# A nanobody against a bacterial K Homology domain

The starting design was a nanobody (VHH) modelled against a K Homology domain-containing protein from Bacillota.

Target sequence: MEILDSMLSTIPASRGELSRYAPKILTMTINPDKIRDVIGPSGKQINKIIEDTGVKIDIEQDGTIFISSTEEDMNQKAKKKLLKIL

Starting nanobody: QVQLVESGGGSVQAGGSLRLSCAASGRTSRILMMAWFRQAPGKERENVAVIVIAADSTYYAESVKGRFTISRDNAKNTVYLQMNSLKPEDTAVYYCAANLKYRSDKYSEEAYSYWGQGTQVTVSS

Predicted structure:
């Protein structure tokens, strides 16, 4: 039996522990003309959502929005708040 | 591609003013965020100001609020940093940065894909 087994024995447990902390990503799409409304005047709309949920939000010019955090329920909460703006 | 060129750096006495300019060229219609960062010797590069172009919103580091103003000329794809009431601790290389998407981590240098070469600002007492 190979010495490699002792080196690999930590990887499965580490993978399980690390995947628990990996960000979960939720994607939604909006009309690009609405990006300005999502951000809001002085950024207040989007900042409020980020403060309330703790998520990261990225917005592409085509209206694709990525919501990410380690907490899927916070991702869903942020999505609901974004949909209320629209 | 986007290219960024800073200008307006120099030496000034404490209490003075400088205006930095950042001219963007290339695919500038795709830029959603621009920012100013600075790096003093021996320190990490830090955000100074952000402008989110899609919403025309501005954000400032606490250390510069009330003294610095970020602004944009939409027709020229140029962003400015008006720096008033300068202090010796403002001495740094100032960098312009840009990104094609909005990123909520907009104060972090990792949020920006395009960078200028930097312009030196020196404030003497």
């Amino acid at each position: 039996m190979e010495i490699l087994d002792s080196m690999l024995s930590t990887i499965p447990a580490s993978r399980g522990e690390l995947s628990r902390y990996a960000p979960k990503i939720l994607t939604m799409t909006i009309n690009p003309d609405k990006i300005r409304d999502v951000i809001g005047p002085s950024g207040k709309q989007i900042n409020k959502i980020i403060e309330d949920t703790g998520v990261k939000i990225d917005i592409e010019q085509d209206g694709t929005i990525f919501i990410s955090s380690t907490e899927e329920d916070m991702n869903q909460k942020a999505k609901k708040k974004l949909l209320k703006i629209l | 591609q986007v290219q960024l060129v800073e200008s307006g750096g120099g030496s000034v006495q404490a209490g003075g003013s400088l205006r930095l300019s950042c001219a963007a060229s290339g695919r500038t219609s795709r830029i959603l965020m621009m920012a100013w960062f600075r790096q003093a010797p021996g320190k990490e590069r830090e955000n100074v100001a952000v402008i989110v172009i899609a919403a025309d919103s501005t954000y400032y580091a606490e250390s510069v609020k009330g003294r610095f103003t970020i602004s944009r000329d939409n027709a020229k794809n140029t962003v400015y940093l008006q720096m008033n009431s300068l202090k010796p601790e403002d001495t740094a290389v100032y960098y312009c940065a840009a990104n094609l998407k909005y990123r909520s981590d907009k104060y972090s240098e990792e949020a920006y894909s395009y960078w200028g070469q930097g312009t030196q600002v020196t404030v003497s007492s």

Residues are numbered sequentially along each chain, without an antibody numbering scheme. All structures and outcomes came from computational prediction, and none was confirmed by experiment.

The nanobody sat across a site made of helices, loops and a strand. Its CDR3 ran along the strand, where Tyr102 and Ser104 formed backbone hydrogen bonds with target Ile59 and Ile57, respectively. Nearby, nanobody Lys101 and Asp105 formed salt bridges with target Glu60 and Lys56, and Lys106 hydrogen-bonded to target Asn47. CDR1 met the target at Gln61, while CDR2 rested on Ile39 and Ser42. Each candidate was made from the current lead, initially this design, and compared with it. All replacements were in the nanobody.

(1) With Y102H in CDR3, predicted affinity decreased sharply. Tyr102 had lain against target Ile39, Ile46 and Ile59, whereas the histidine candidate could not be placed with confidence. A smaller, more polar ring was probably a poor match for this hydrophobic patch. The starting design remained the lead.

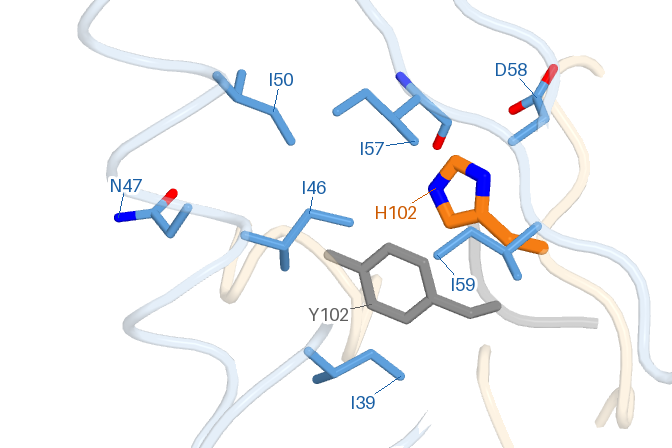
Y102H near target Ile39, Ile46 and Ile59, with the old side chain gray, the new one orange and target residues blue. These views use one predicted model apiece and draw its polar contacts as dashes; the description keeps to bonds found in a majority of the models.

(2) L32F in CDR1 gave a better predicted binder and became the current lead. Leu32 had touched only target Gln61, but phenylalanine also reached Ile35, Ile39 and Ile59. Covering these nonpolar side chains apparently outweighed the loss of the nanobody's Ser29 hydrogen bond to Gln61 and its Lys101 salt bridge to Glu60.

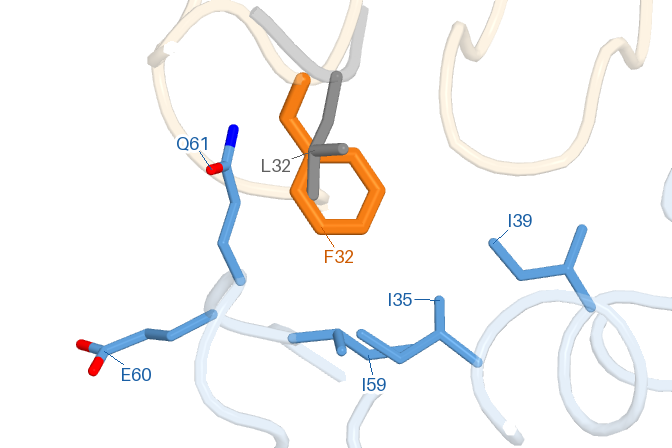
L32F beside target Ile35, Ile39, Ile59 and Gln61.

(3) S57V in CDR2 came out ahead in the prediction and was carried forward. Serine had touched target Ser42 and hydrogen-bonded to the backbone of Gly40. Valine gave up that bond and rested against Ser42 and Gly43, while nanobody Tyr59 gained a hydrogen bond to the Gly43 backbone. Glycine leaves the main chain exposed, and a compact nonpolar group may have fitted closely against it.

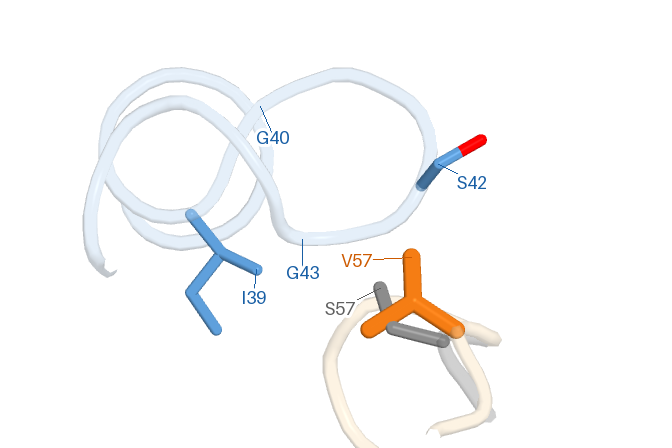
S57V beside target Gly40, Ser42 and Gly43.

(4) After Y59R in CDR2, predicted binding was much weaker, and the lead was unchanged. Tyrosine had both lain against target Gly43 and bonded to its backbone. Arginine kept only a hydrogen bond, now to the backbone of Ser42. The flexible, charged chain seemed a poor substitute for a flat ring over this loop.

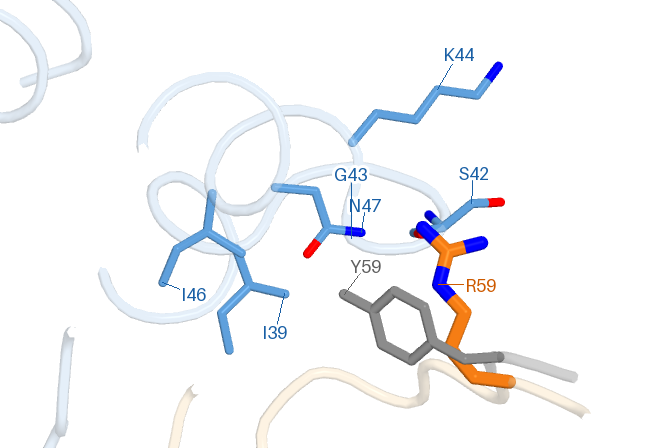
Y59R near target Ser42, Gly43 and Asn47.

(5) K101R in CDR3 scored about level with the current lead and was not kept. Lysine had formed a salt bridge with target Asp58 and leaned on Glu60. Arginine moved the bridge to Glu60 and also touched Phe66, and nanobody Ser29 regained its bond to Gln61. Either positive side chain appeared to suit this acidic stretch.

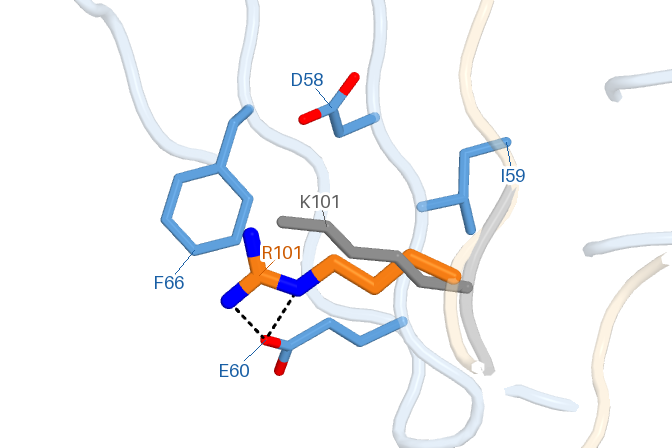
K101R beside target Asp58, Glu60 and Phe66.

(6) V52I and A54I were made together in CDR2, and predicted affinity increased, making this candidate the current lead. Val52 had only grazed target Ile39, and Ile52 had no persistent contact. Ala54 had also lacked one, but Ile54 lay against target Ile35 and hydrogen-bonded through its backbone to Arg36. Added hydrophobic contact with the helix was a plausible benefit, although neither replacement could be credited separately.

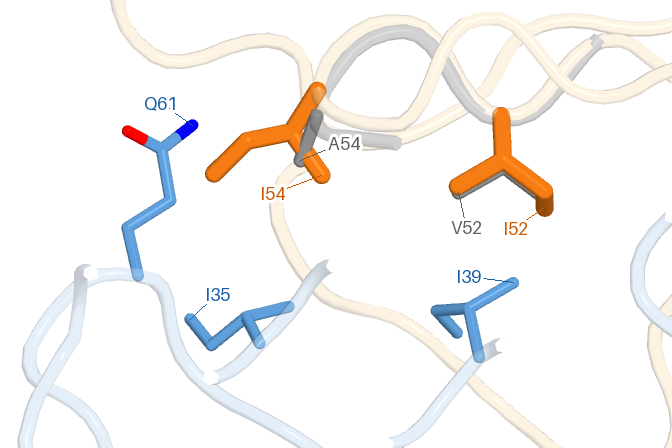
V52I and A54I near target Ile35 and Ile39.

(7) K101R, tried again on the new lead, left predicted affinity essentially unchanged and was set aside. Where lysine had bridged to target Asp58 alone, arginine paired with both Asp58 and Glu60 and touched Phe66. The extra salt bridge brought no evident benefit, perhaps because exposed charges already interact well with water.

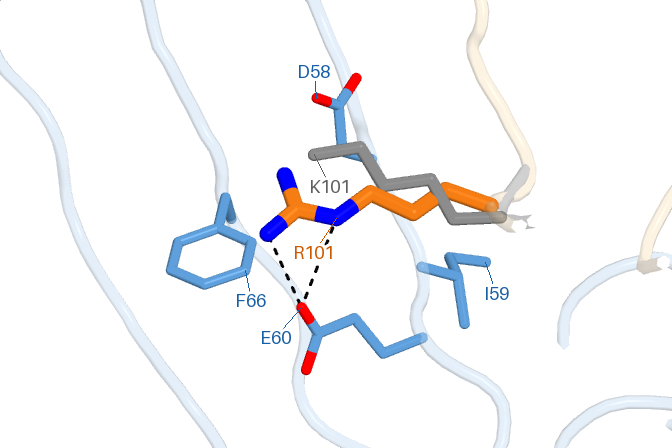
K101R with target Asp58, Glu60 and Phe66.

(8) F32M in CDR1, combined with Y102M in CDR3, produced a far poorer predicted binder and was dropped. Met32 retained the phenylalanine's contacts with target Ile35, Ile59 and Gln61 and added Glu60. Met102 kept the backbone bond to Ile59 but lost Ile39. Elsewhere, nanobody Lys101 gained a bridge to Glu60, while Arg30 lost its bond to Gln61 and Tyr59 left Gly43. Removing both rings may have loosened the fit, but this candidate could not apportion the loss.

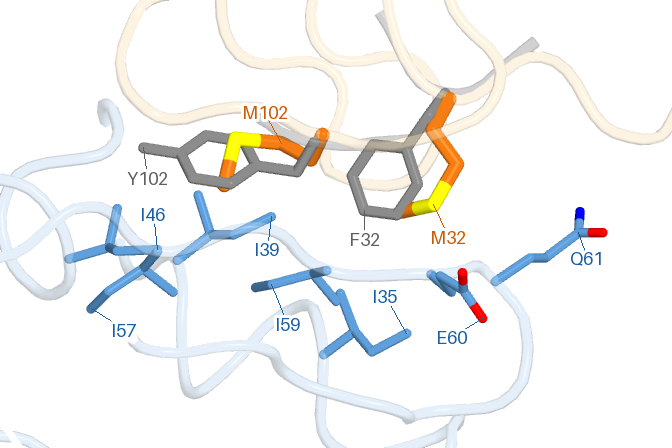
F32M and Y102M among target Ile35, Ile39, Ile46, Ile59 and Gln61.

(9) F32W scored below the current lead, so phenylalanine stayed. Tryptophan retained target Ile35, Ile59 and Gln61 and added Glu60, and new hydrogen bonds formed elsewhere to Gln61 and Asn47. In CDR2, however, Ile54 lost target Ile35, Ala55 lost Arg36, and Tyr59 lost its bond to Gly43. The larger ring may have nudged the neighboring loop out of position.

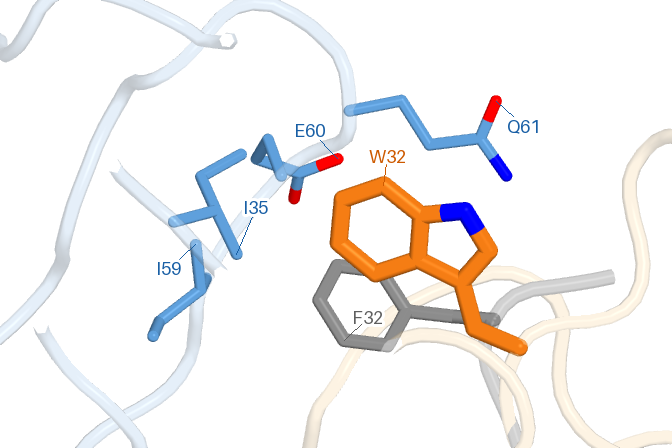
F32W beside target Ile35, Ile59, Glu60 and Gln61.

(10) With I54L, predicted binding was about the same, and isoleucine was retained. Leucine touched target Gln61 in place of the contact with Ile35 and the backbone bond to Arg36. Those particular interactions therefore seemed dispensable, at least when a similar nonpolar side chain found another partner.

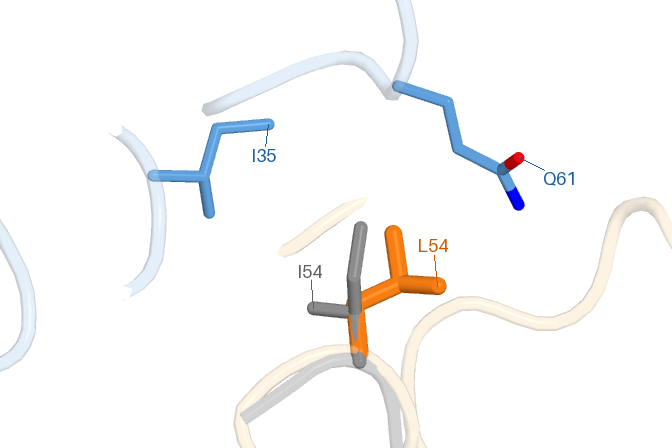
I54L near target Ile35 and Gln61.

(11) Y102R came out far behind in the prediction and was discarded. Tyrosine's contacts with target Ile39, Ile46 and Ile59 gave way to a complex with no reliable arrangement. Burying a positive charge among isoleucines would be costly, which probably contributed.

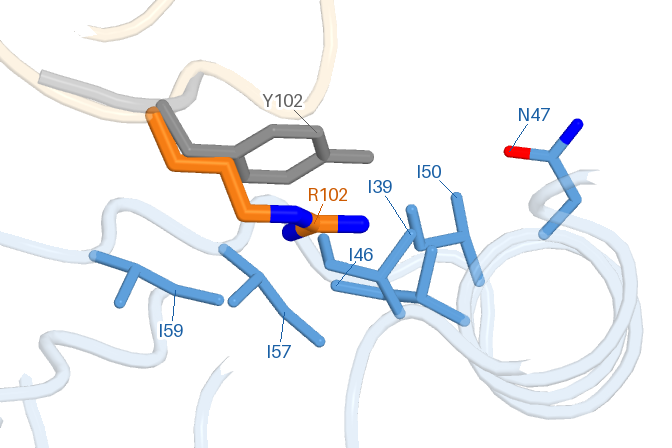
Y102R laid onto the earlier design's pose, near target Ile39, Ile46 and Ile59.

(12) Y102R together with R103S in CDR3 also scored far below the current lead, which stood. Arg103 had only brushed target Ile57 and Asp58, and the double variant again had no dependable position on the target. Removing the adjacent charge did not rescue Arg102, which was enough for a large loss by itself.

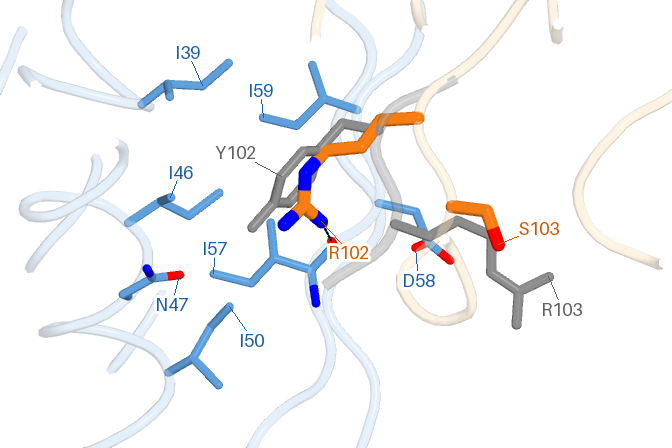
Y102R and R103S near target Ile39, Ile46, Ile57, Asp58 and Ile59.

(13) For S104Q in CDR3, predicted affinity fell steeply, and serine stayed. Ser104 had nestled against target Ile50, Lys56 and Ile57, bonding to the Ile57 backbone through both its own backbone and its hydroxyl. Glutamine still bonded to Ile57, but the backbone pairing with that residue was replaced by a bond to Asp58. Nanobody Tyr59 also left Gly43, and Lys101 switched from Asp58 to Glu60. The longer side chain probably disturbed the loop's alignment on the strand.

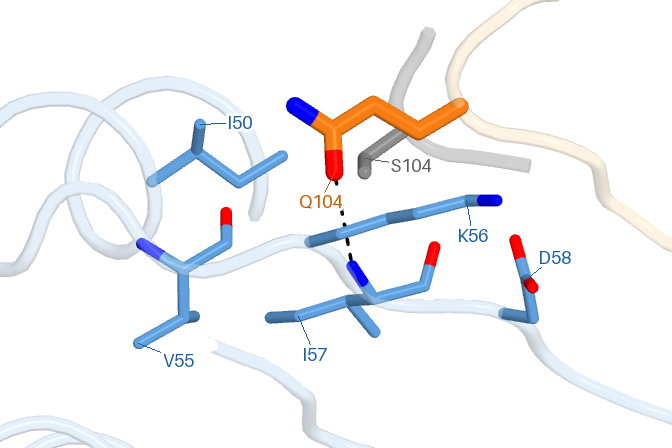
S104Q beside target Ile50, Lys56, Ile57 and Asp58.

(14) V57D made a much poorer predicted binder and was not adopted. Valine had covered target Ile39, Ser42 and Gly43. Aspartate kept Ser42 and hydrogen-bonded to the Gly43 backbone, but lost Ile39. Nanobody Ala55, Tyr59 and Lys106 also lost contacts with Arg36, Gly43 and Asn47, respectively. The new bond probably could not repay the cost of drawing a carboxylate out of water.

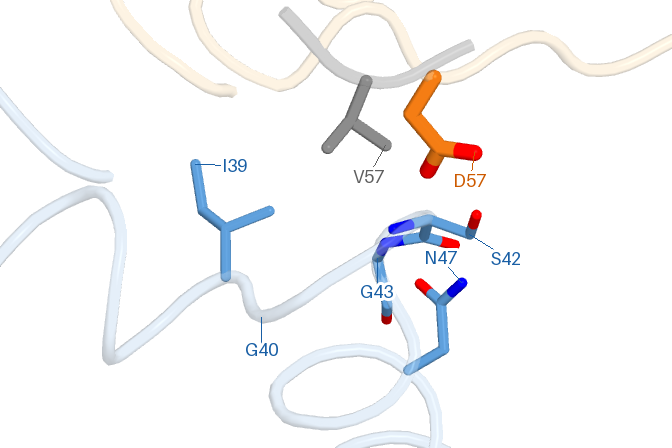
V57D beside target Ile39, Ser42 and Gly43.

(15) With Y102M alone, predicted binding was far weaker, and the lead held. Methionine again kept target Ile46 and the backbone pairing with Ile59 but lost Ile39. Nanobody Phe32 slipped off Ile35, Lys101 lost its bridge to Asp58, and Asp105 came close to that like-charged residue. Hydrophobicity alone thus seemed insufficient without the ring's breadth and rigidity. This replacement could account for the loss in candidate 8, leaving the effect of F32M unresolved.

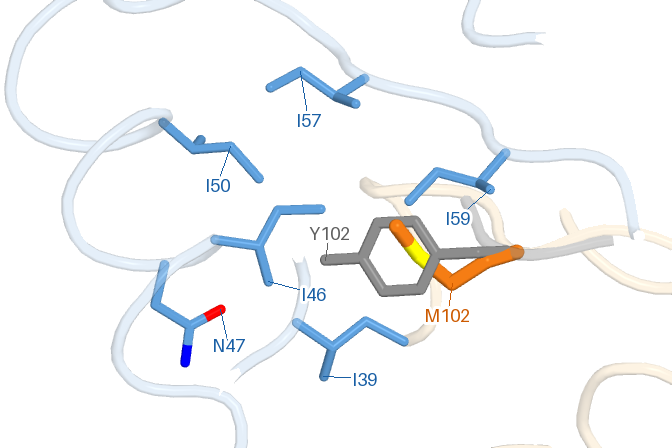
Y102M among target Ile39, Ile46 and Ile59.

(16) Y102N scored far below the current lead and was dropped. The candidate had no well-defined placement, so no new contacts could be read. A short polar amide presumably could not cover target Ile39, Ile46 and Ile59 as tyrosine had.

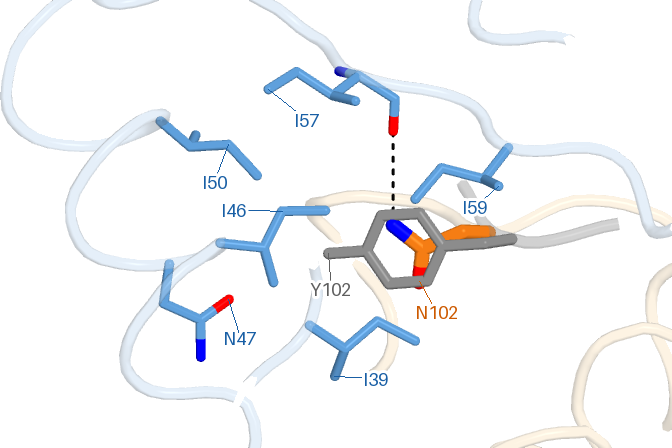
Y102N near target Ile39, Ile46 and Ile59.

(17) S104L brought a large decrease in predicted affinity and was not kept. Serine's close fit at target Ile57 was replaced by an uncertain complex. Although target Ile50 offered a nonpolar neighbor, leucine added bulk and removed the hydroxyl. Taken with the glutamine result, this suggested little room beside the strand.

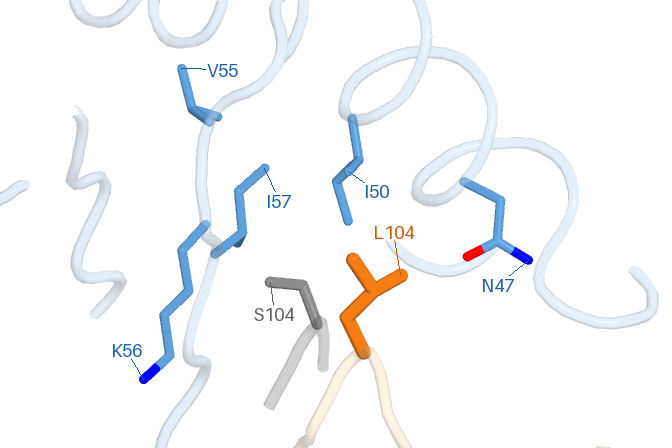
S104L near target Ile50, Lys56 and Ile57.

(18) K106A in CDR3 came out far behind in the prediction, so lysine remained. Its hydrogen bond to target Asn47 vanished, and alanine made no lasting contact. Nanobody Phe32 also lost Ile35, Tyr59 its bond to Gly43, and Ser104 its contact with Lys56. These scattered losses suggested that the lysine helped seat the whole binding surface.

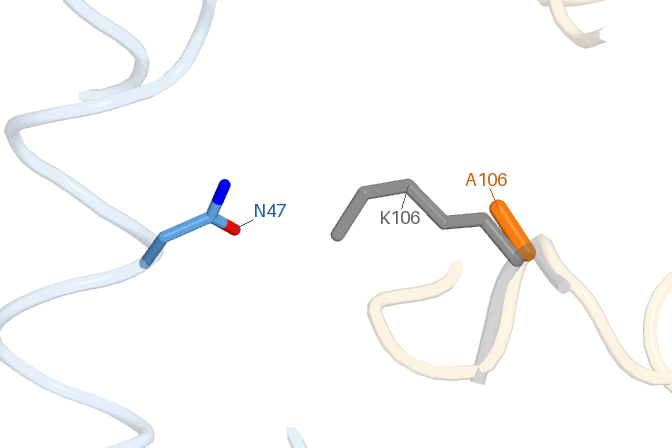
K106A near target Asn47.

(19) With Y107P in CDR3, predicted binding was much weaker, and the lead was unchanged. Tyrosine had only skimmed target Asn47, so losing that contact hardly explained the result. Proline restricts the backbone and may have reshaped the loop. Nanobody Asp105 and Arg103 both approached target Lys56, one favorably charged and the other not, while Phe32 shifted from Ile35 to Ile39 and CDR2 lost contacts with Arg36 and Gly43.

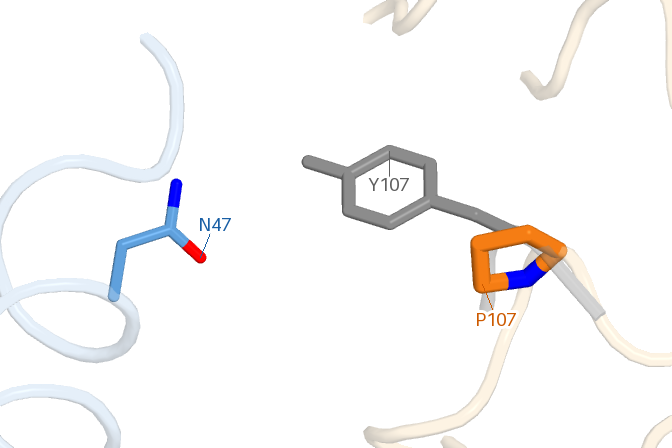
Y107P near target Asn47.

The best design overall was candidate 6, carrying L32F, V52I, A54I and S57V. It was a far better predicted binder than the starting design, and its interface was modelled with confidence.

Final nanobody: QVQLVESGGGSVQAGGSLRLSCAASGRTSRIFMMAWFRQAPGKERENVAVIIIIADVTYYAESVKGRFTISRDNAKNTVYLQMNSLKPEDTAVYYCAANLKYRSDKYSEEAYSYWGQGTQVTVSS

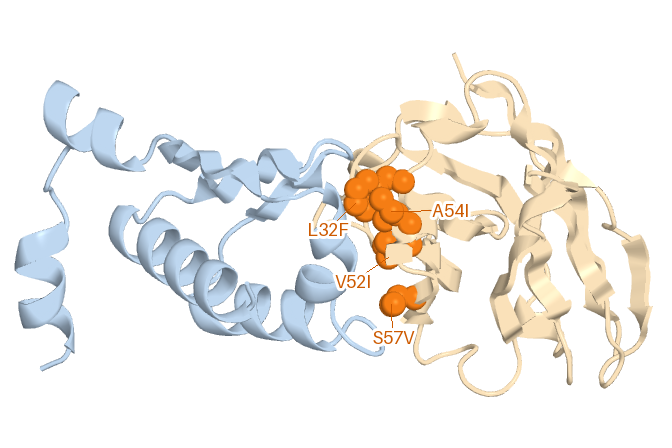
The final complex, with the target pale blue, the nanobody pale orange and side chains that differ from the start as orange spheres.

The predictions favored a binder that covered the target's isoleucines while pairing its CDR3 backbone with Ile57 and Ile59. On the nanobody, this meant tyrosine at 102 over target Ile39, Ile46 and Ile59, a small serine at 104 beside the strand, and phenylalanine at 32 against Ile35, Ile59 and Gln61. In CDR2, they favored a compact nonpolar residue at 57 and tyrosine at 59 over the target's Gly43 loop. Isoleucine at 52 and 54 helped as a pair, and leucine served about equally at 54. Lysine or arginine suited position 101, facing target Asp58 and Glu60, and Lys106 was worth retaining opposite Asn47.

The predictions disfavored every substitute tried for Tyr102, larger side chains at 104, tryptophan at 32, aspartate at 57, arginine at 59, alanine at 106 and proline at 107. Overall, they favored close-fitting nonpolar additions in CDR1 and CDR2 around an undisturbed CDR3, while an extra hydrogen bond or salt bridge was no guarantee of stronger predicted binding.